# Antibody variants against a DUF3850 domain

A tryptophan on a β-strand marked the site on the target, a DUF3850 domain-containing protein from Enterobacteriaceae. Around it lay nonpolar side chains, a leucine-bearing loop, and strands carrying lysines and glutamates. The binder was an antibody Fv.

Target sequence: MEIHQLKIRSEFFHAVKIGRKKAEFRRNDRNFQVGDLICLWEIGADEKPTLKKLEACITHVTDLAEWAPGYVMLSLDLFKETECKEGDHDFAS

Starting design: VH: QITLKESGPTLVKPTQTLTLTCTVSGFSLTRYGVHWIRQPPGKALEWLGVIFWLGNKHYNAAFMSRLTITKDNSKNQVVLTMNNMDPVDTATYYCARDDQLISGLDYWGQGTLVTVSS VL: DIQMTQSPSSLSASVGDRVTITCKASQDIRDDLAWYQQKPGKAPKLLIYDATKRFTGVPDRFSGSGYGTDFTFTISSLQPEDIATYFCQQLLYIPATFGQGTKLEIK

Co-folded model of the target and the binder:
């Protein structure tokens, strides 16, 4: 299990916080895996970090090579308090 | 029951280093952050810094050169270290819990008075 | 640093009175503001989080309002046990600045 620190702009931060945004589009420069955790740090005005953050579990990683080489879509669960890795071992592409 | 408790010396001489320990119970430091705040006698609360559950830290720039916050998740302890203490640093020192989903420090320790004098 | 200006610095009121305290931020802090009660010799207790929401166990007579820079804390009917100093705090930007406090006394 890895923990990834990611910055996120305020409008997207708010959308994730209220449950409207459940996925992140990111360059796979950190080898994101199902069961990894991410911490989304809000960047405010002047692109400085705020005191606000959200934690999430990666529940699925969608390879986007066909449309955006090197990018993935990370499906997230903000409210999962148990092991993040349990539900992913059965999926084949 | 959620508790935080500050412990350490109550008297420190000028130039010495202060070390305070916040011991927490009823919640995990792997899921919650901790802030340090102080209050000089009869004066306003002054924010010192925070350590978040993933270990990221922020300090008040006024103290950053002499302030360190660390933690040990397995011991349920957050440690404040402040170098080069001065009589103006005399205050009650508090630790308080950070919840990522709200803007408010929801549980506070009772505080410990630290007096800095010769 | 964001400055939090509280008004008034002190006040006296009678039991049953409506009490209003204001807090003004030097910049937009959205709803990232908290109100605390601190009784003499005790740690602060959280009353209001996210500017408007009562924390668990806080009586209904306590309320908060505001967004952005201007915030109001209200006690709808003052009780004897409400003697305390009240503080606001912004929790959006570093450092997480407190107001100077409002000392509330009962006539």
């Amino acid at each position: 299990m890895e923990i990834h620190q990611l910055k996120i702009r305020s409008e997207f931060f708010h959308a994730v916080k209220i449950g409207r945004k459940k996925a992140e589009f990111r360059r796979n420069d950190r080898n994101f895996q199902v069961g990894d955790l991410i911490c989304l740090w809000e960047i405010g005005a002047d692109e400085k970090p705020t005191l606000k953050k959200l934690e999430a579990c990666i529940t699925h990683v969608t390879d986007l090579a066909e449309w955006a080489p090197g990018y993935v879509m990370l499906s997230l669960d903000l409210f999962k308090e148990t092991e993040c890795k349990e539900g992913d071992h059965d999926f084949a592409s | 029951q959620i508790t935080l408790k500050e412990s350490g010396p109550t008297l420190v001489k000028p130039t010495q280093t202060l070390t305070l320990t916040c011991t927490v119970s009823g919640f995990s430091l792997t899921r919650y952050g901790v802030h340090w705040i102080r209050q000089p006698p009869g004066k306003a609360l002054e924010w010192l810094g925070v350590i978040f559950w993933l270990g990221n830290k922020h300090y008040n720039a006024a103290f950053m050169s002499r302030l360190t916050i660390t933690k040990d998740n397995s011991k349920n302890q957050v440690v404040l270290t402040m170098n080069n203490m001065d009589p103006v640093d005399t205050a009650t020192y508090y630790c308080a819990r950070d919840d990522q989903l709200i803007s408010g420090l929801d549980y506070w320790g009772q505080g410990t008075l630290v007096t800095v004098s010769s | 640093d964001i400055q939090m200006t509280q008004s008034p610095s002190s006040l006296s009121a009678s039991v049953g009175d409506r009490v209003t305290i204001t807090c003004k931020a030097s910049q937009d802090i959205r709803d990232d503001l908290a109100w605390y009660q601190q009784k003499p010799g005790k740690a602060p207790k959280l009353l209001i989080y996210d500017a408007t929401k009562r924390f668990t166990g806080v009586p209904d007579r306590f309320s908060g309002s505001g967004y952005g820079t201007d915030f109001t804390f209200t006690i709808s009917s003052l009780q004897p046990e409400d003697i305390a100093t009240y503080f606001c705090q912004q929790l959006l930007y570093i450092p997480a600045t407190f107001g100077q406090g409002t000392k509330l006394e009962i006539k």

All structures and outcomes here were computed, so they are plausible predictions that no measurement has checked. The prefixes H: and L: mark the binder's heavy and light chains, each numbered sequentially, and residues without a prefix are the target's.

At the start, CDR-H2 covered the tryptophan, Trp41, while CDR-H3 met Lys52, Lys53 and Glu55. CDR-L1 paired with the charges of Glu42 and Lys52, and CDR-L3 lay along Thr50 and Leu51. Each candidate was built on the running best, initially the starting design.

## 1. H:Gln100Tyr

H:Gln100, in CDR-H3, rested against Glu55 and hydrogen-bonded to its backbone. Judged against the running best, the tyrosine variant's predicted hold on the target was neither firmer nor looser, and it was not kept. The tyrosine lay against Lys53 and Glu55 and hydrogen-bonded to the latter, apparently an even trade.

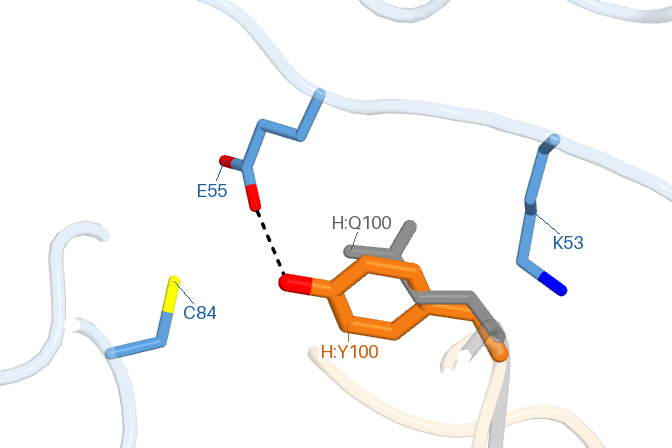
H:Gln100Tyr, with the old side chain in gray, the new one in orange, and target Lys53, Glu55 and Cys84 in blue. Each close-up shows one of several predicted models, with close polar atoms joined by dashes; the text counts only contacts that most of the models share.

## 2. H:Trp53Leu

H:Trp53, in CDR-H2, met Glu55 through both packing and a hydrogen bond. The computed verdict on leucine was essentially unchanged binding, so tryptophan stayed. In a shifted pose, leucine still touched Glu55 but could not hydrogen-bond through its side chain, suggesting that the indole's bond was dispensable.

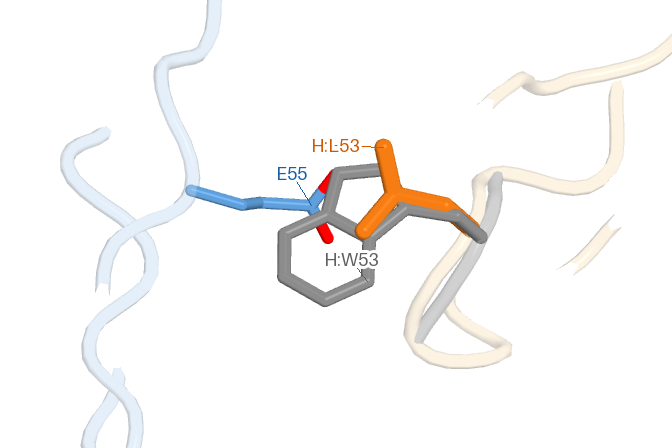
H:Trp53Leu beside target Glu55.

## 3. L:Ile94Trp

L:Ile94, in CDR-L3, sat against Leu51. With the running best as the baseline, tryptophan lowered predicted affinity and was dropped. The variant could not be placed reliably on the target, so its contacts were unknown. A rigid indole may have been too large for the space beside this target loop.

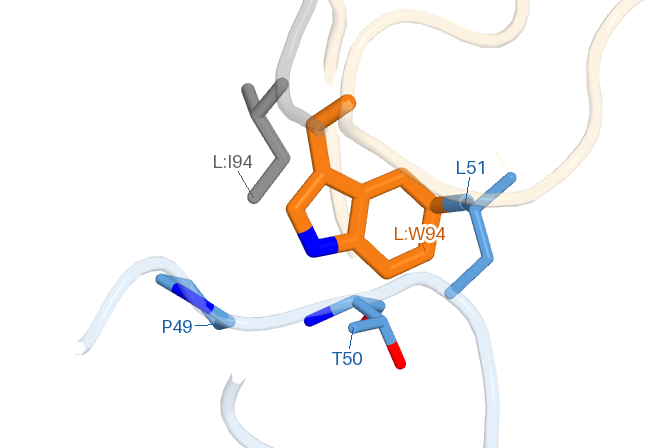
L:Ile94Trp with target Pro49, Thr50 and Leu51.

## 4. L:Arg30Tyr/L:Leu91Ile

L:Arg30, in CDR-L1, formed a salt bridge with Glu42, while L:Leu91, in CDR-L3, only grazed Leu51 and Lys52. The double variant's modelled hold was far looser than that of the running best, and it was discarded. No dependable pose emerged. Removing the positive charge opposite Glu42 was a plausible cause, though this candidate could not separate the mutations.

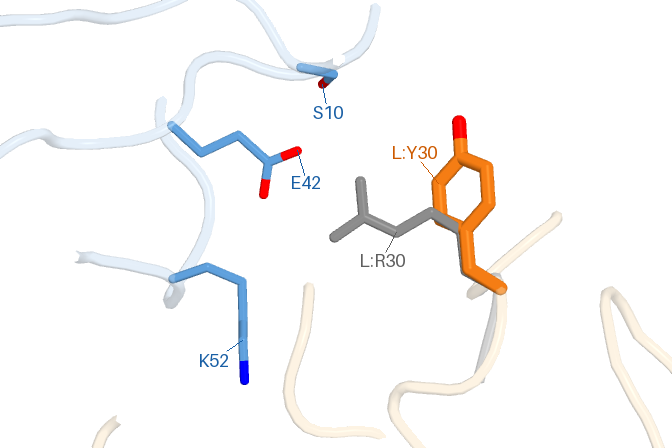
L:Arg30Tyr with target Ser10, Glu42 and Lys52.

## 5. H:Phe52Trp/L:Leu91Ile

H:Phe52, in CDR-H2, nestled against Trp41, Leu51 and Lys53, and L:Leu91 lay at the fringe of Leu51 and Lys52. The verdict was about the same predicted binding, and neither mutation was retained. The larger ring kept the same partners, and the L:Ile91 backbone hydrogen-bonded to Lys52. As the pose moved, framework H:Trp47 reached Leu51 but H:Asp98 lost its salt bridge with Lys53, so gains and losses may have cancelled.

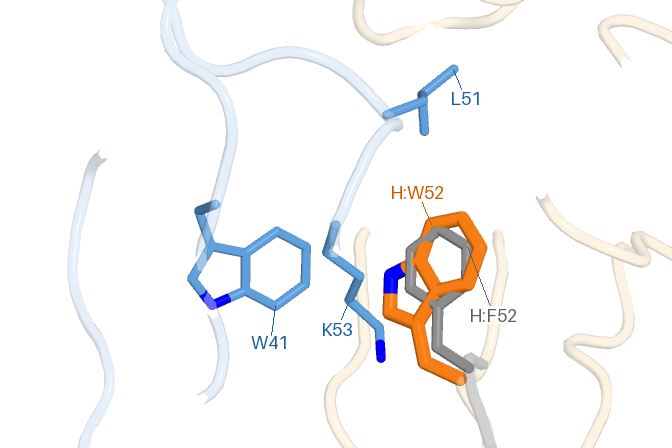
H:Phe52Trp with target Trp41, Leu51 and Lys53.

## 6. H:Asn56Tyr/L:Arg30Tyr

H:Asn56, in CDR-H2, hydrogen-bonded to Gln5 and leaned on Trp41, while L:Arg30 paired with Glu42. Relative to the running best, the two tyrosines sharply lowered predicted affinity and were rejected. The pose was too uncertain to read. Each mutation replaced a matched polar group with a bulky ring, which may have weakened both chains' attachment at once.

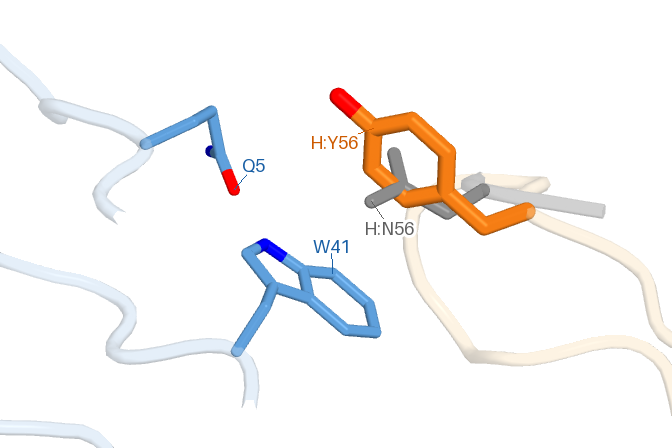
H:Asn56Tyr with target Gln5 and Trp41.

## 7. H:Gln100Met

Methionine replaced the glutamine that lay on Glu55 and bonded to its backbone. The variant's expected hold was about as firm as that of the running best, which stayed in place. Methionine settled against Lys53 instead, and the bridge from H:Asp98 to Lys53 disappeared. As with tyrosine, the glutamine's hydrogen bond seemed replaceable.

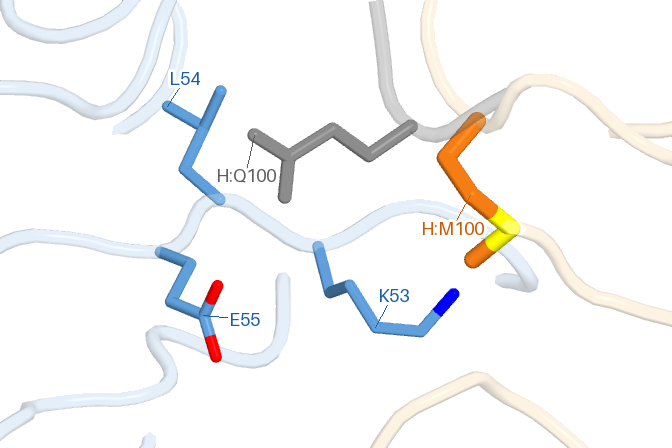
H:Gln100Met with target Lys53, Leu54 and Glu55.

## 8. H:Phe52Ala/L:Ala96Leu

H:Phe52 contacted Trp41, Leu51 and Lys53, whereas L:Ala96, in CDR-L3, scarcely reached Leu51. The computed verdict was greatly reduced binding, and the pair was dropped. No trustworthy pose was obtained. Removing the ring probably left a hollow in the nonpolar contact, and leucine may have added crowding, but neither effect was isolated.

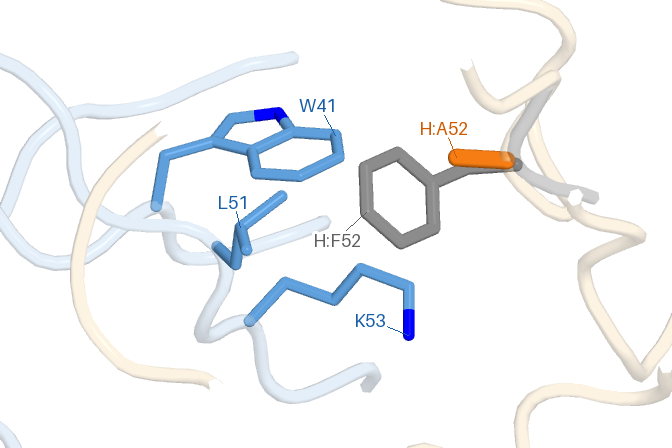
H:Phe52Ala with target Trp41, Leu51 and Lys53.

## 9. H:Leu101Thr

H:Leu101, in CDR-H3, made only glancing contact with the target's Lys17, Leu54 and Phe79. Compared with the running best, threonine raised predicted affinity, and this candidate became the new running best. Threonine had no stable partner on the target, the pose shifted, and H:Asp98 lost its bridge to Lys53. The contacts did not explain the gain, although a smaller, polar residue may have let the loop settle more comfortably.

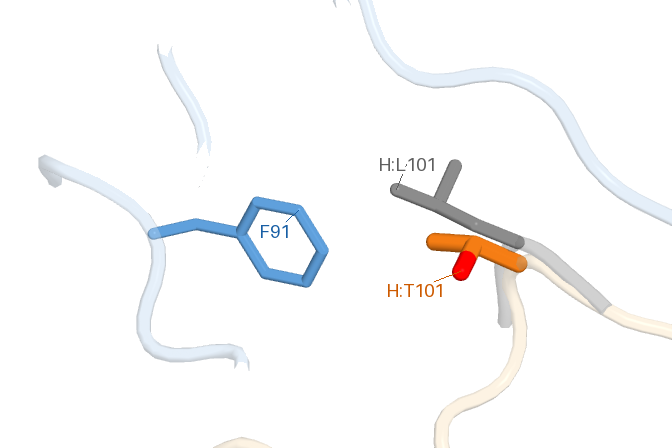
H:Leu101Thr with target Phe91.

## 10. H:Tyr32Thr/H:Leu54Phe

H:Tyr32, in CDR-H1, had no lasting target contact, and H:Leu54, in CDR-H2, now rested on Ile3 and Gln5. Judged against the running best, the variant's predicted hold was looser, and it was set aside. Threonine also found no partner, while phenylalanine touched Cys39 in place of Ile3 and Gln5. The ring may have fitted this patch less well, though an indirect effect of H:Tyr32Thr remained possible.

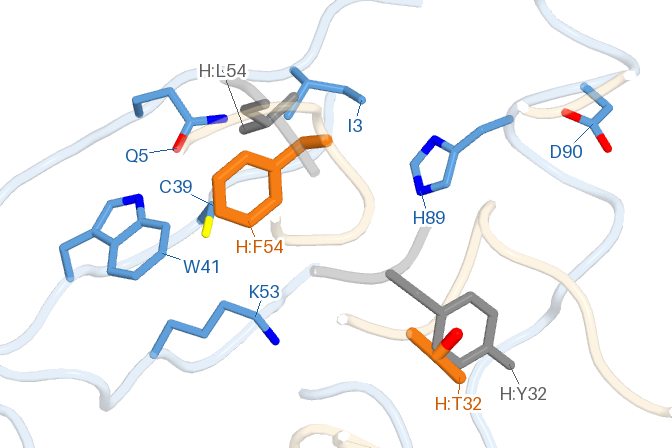
H:Tyr32Thr/H:Leu54Phe with target residues including Ile3, Gln5, Cys39 and Trp41.

## 11. H:Gln100Arg/H:Ile102Asp

In CDR-H3 of the running best, H:Gln100 lay against Lys53 and H:Ile102 just brushed Lys52. The verdict was improved predicted binding, and both mutations were carried forward alongside H:Thr101.

Arginine formed a salt bridge with Glu55 and packed against Phe79. The pose adjusted, bringing H:Trp53 onto Cys39 and Lys53 and restoring the bridge from H:Asp98 to Lys53. H:Asp102 sat near Glu81, a potentially repulsive pairing. Arginine's reach and charge offered the likeliest explanation, since uncharged replacements there had made little difference, but neither mutation was tested alone.

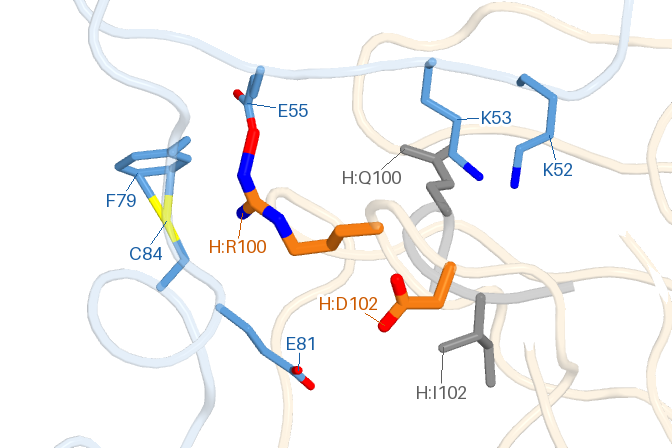
H:Gln100Arg/H:Ile102Asp with target residues including Lys53, Glu55, Phe79 and Glu81.

## 12. L:Arg30Tyr

L:Arg30, still bridged to Glu42, was this time the only residue changed. With the running best as the baseline, tyrosine lowered computed affinity and was not kept. It made no persistent target contact, and L:Tyr93 slipped off Thr50, although L:Leu92 gained contact with Lys52. This pointed to a real contribution from the salt bridge, whose loss probably also hurt candidates 4 and 6.

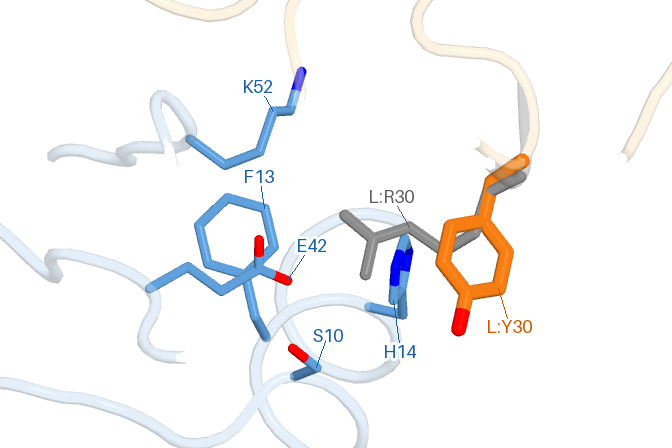
L:Arg30Tyr with target residues including Phe13, His14 and Glu42.

## 13. L:Leu92Asp/L:Ile94Met

In CDR-L3, L:Leu92 lay on Thr50 and shared a backbone-to-backbone hydrogen bond with Leu51, while L:Ile94 touched Pro49 and Leu51. The variant's modelled hold was much looser than that of the running best, and it was rejected.

Methionine kept the isoleucine's partners, but aspartate lost the leucine's and put a negative charge near Glu42. The shifted pose brought L:Arg30 near the like charge of Lys52 and parted H:Ser103 from Lys52 and L:Tyr93 from Thr50. A new bridge from L:Asp50 to Lys17 evidently did not compensate. Aspartate was the likelier cause, though this was unproven.

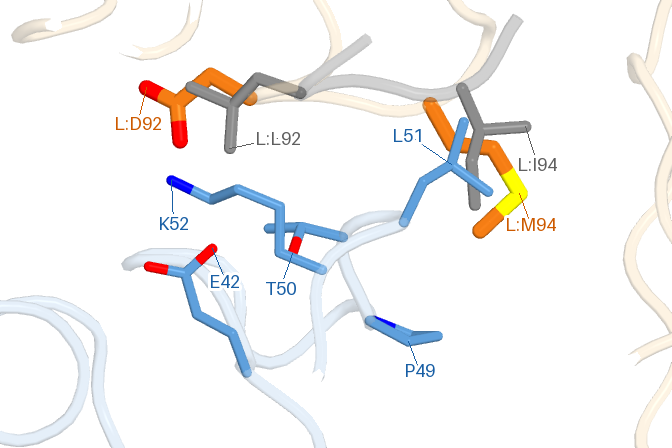
L:Leu92Asp/L:Ile94Met with target Glu42 and Pro49 through Lys52.

## 14. H:Asp99Ser

H:Asp99, in CDR-H3, made a backbone hydrogen bond to Lys53 and held its negative charge near Glu81. The computed verdict on serine was roughly unchanged binding, so aspartate remained. Serine had no consistent contact, but H:Arg100 took up a backbone bond to Lys53. The apparent repulsion from Glu81 may therefore have cost little.

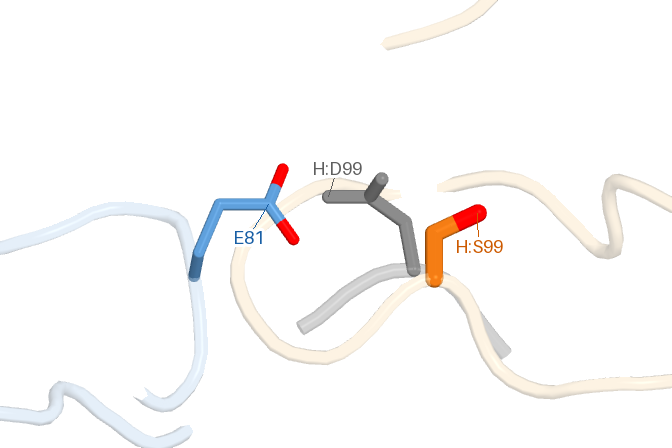
H:Asp99Ser with target Glu81.

## 15. H:Asp99Asn/L:Arg30Trp

H:Asp99 bonded to Lys53 close to Glu81, and L:Arg30 paired with Glu42. Against the running best, replacing both lowered predicted affinity, and the pair was dropped. Asparagine preserved the backbone bond without the charge. Tryptophan lay against His14 in an altered pose, and CDR-L3 lost some packing on Pro49 and Thr50. Given candidates 12 and 14, the missing Glu42 bridge was the more probable cause.

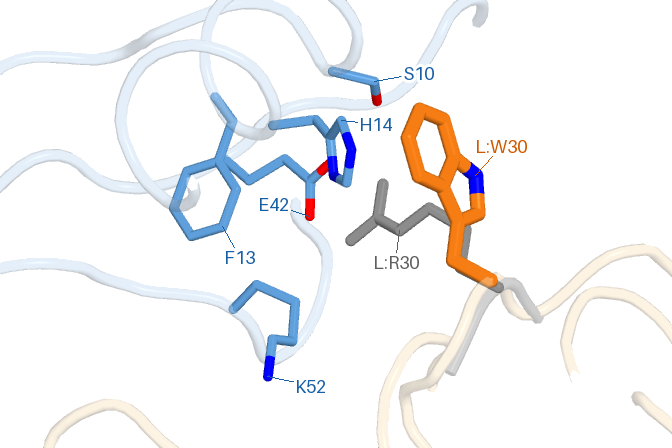
L:Arg30Trp with target residues including His14, Glu42 and Lys52.

## 16. L:Asp32Pro

L:Asp32, in CDR-L1, pressed against Lys52 and formed a salt bridge with it. The proline variant's expected hold was neither firmer nor looser, and the running best stood. Proline preserved the packing without the charge. This bridge seemed expendable, perhaps because Lys52 still had polar partners in CDR-H3.

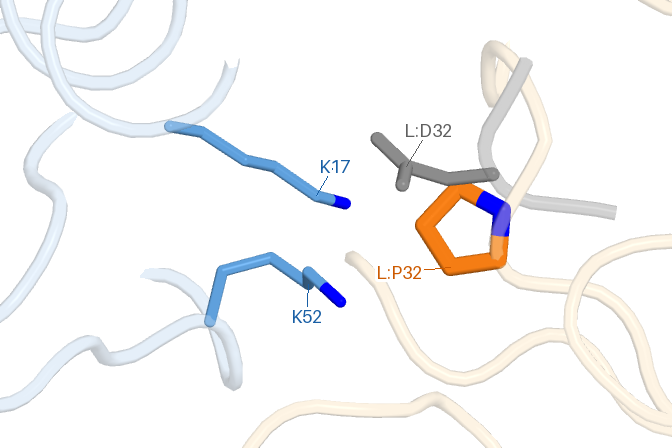
L:Asp32Pro with target Lys17 and Lys52.

## 17. H:Thr101Gln/L:Ala96Leu

H:Thr101 by now made a backbone hydrogen bond to Lys52, and L:Ala96 still only skimmed Leu51. The verdict was heavily reduced predicted binding, and neither mutation was kept. Glutamine lost that bond and touched target Leu54. L:Leu96 and H:His58 met Leu51, while L:Ile94 left Pro49. The larger side chains may have strained the fit despite adding contacts, consistent with candidates 8 and 9, but their separate shares were unknown.

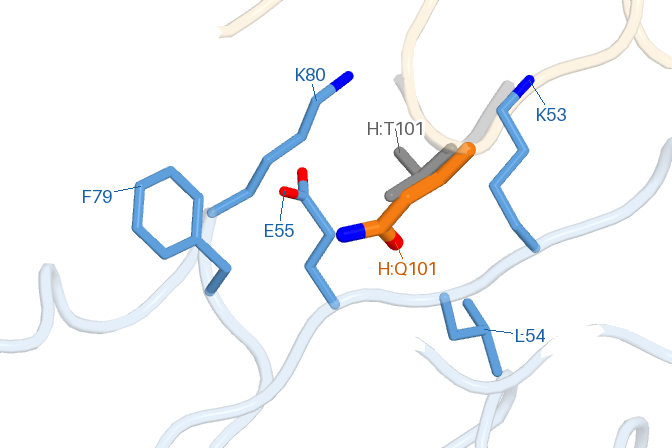
H:Thr101Gln with target residues including Lys53, Leu54 and Phe79.

## The best design and what the predictions favored

The overall best was candidate 11, carrying H:Gln100Arg/H:Leu101Thr/H:Ile102Asp. Its predicted binding was far better than that of the starting design, with moderate confidence in the modelled interface.

Final design: VH: QITLKESGPTLVKPTQTLTLTCTVSGFSLTRYGVHWIRQPPGKALEWLGVIFWLGNKHYNAAFMSRLTITKDNSKNQVVLTMNNMDPVDTATYYCARDDRTDSGLDYWGQGTLVTVSS VL: DIQMTQSPSSLSASVGDRVTITCKASQDIRDDLAWYQQKPGKAPKLLIYDATKRFTGVPDRFSGSGYGTDFTFTISSLQPEDIATYFCQQLLYIPATFGQGTKLEIK

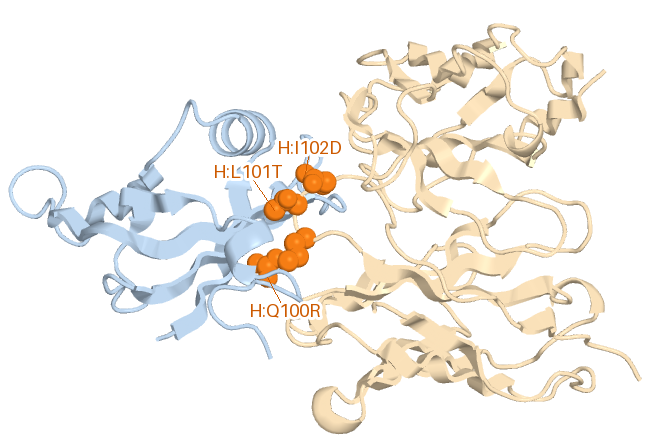
The final complex, with the target in pale blue, the binder in pale orange, and side chains that differ from the start as orange spheres.

The predictions favored close nonpolar packing around Trp41 and Leu51, flanked by positive charges facing the target's glutamates. That meant an aromatic ring at H:52, leucine at H:54, and asparagine at H:56 for Gln5, with aliphatic side chains at L:92 and L:94 along the Pro49 to Leu51 loop. Most of these preferences rested on paired mutations. Arginine at L:30, opposite Glu42, was the best-supported charge, and the small, polar threonine at H:101 helped on its own. Arginine at H:100, opposite Glu55, was favored in combination with H:Asp102.

The predictions tolerated changes at H:53, H:99 and L:32, so not every hydrogen bond or salt bridge needed preserving. They argued against aromatics at L:30 and tryptophan at L:94 and, less certainly, against removing the H:52 ring, placing an acid at L:92, or adding bulk at L:96 and H:101.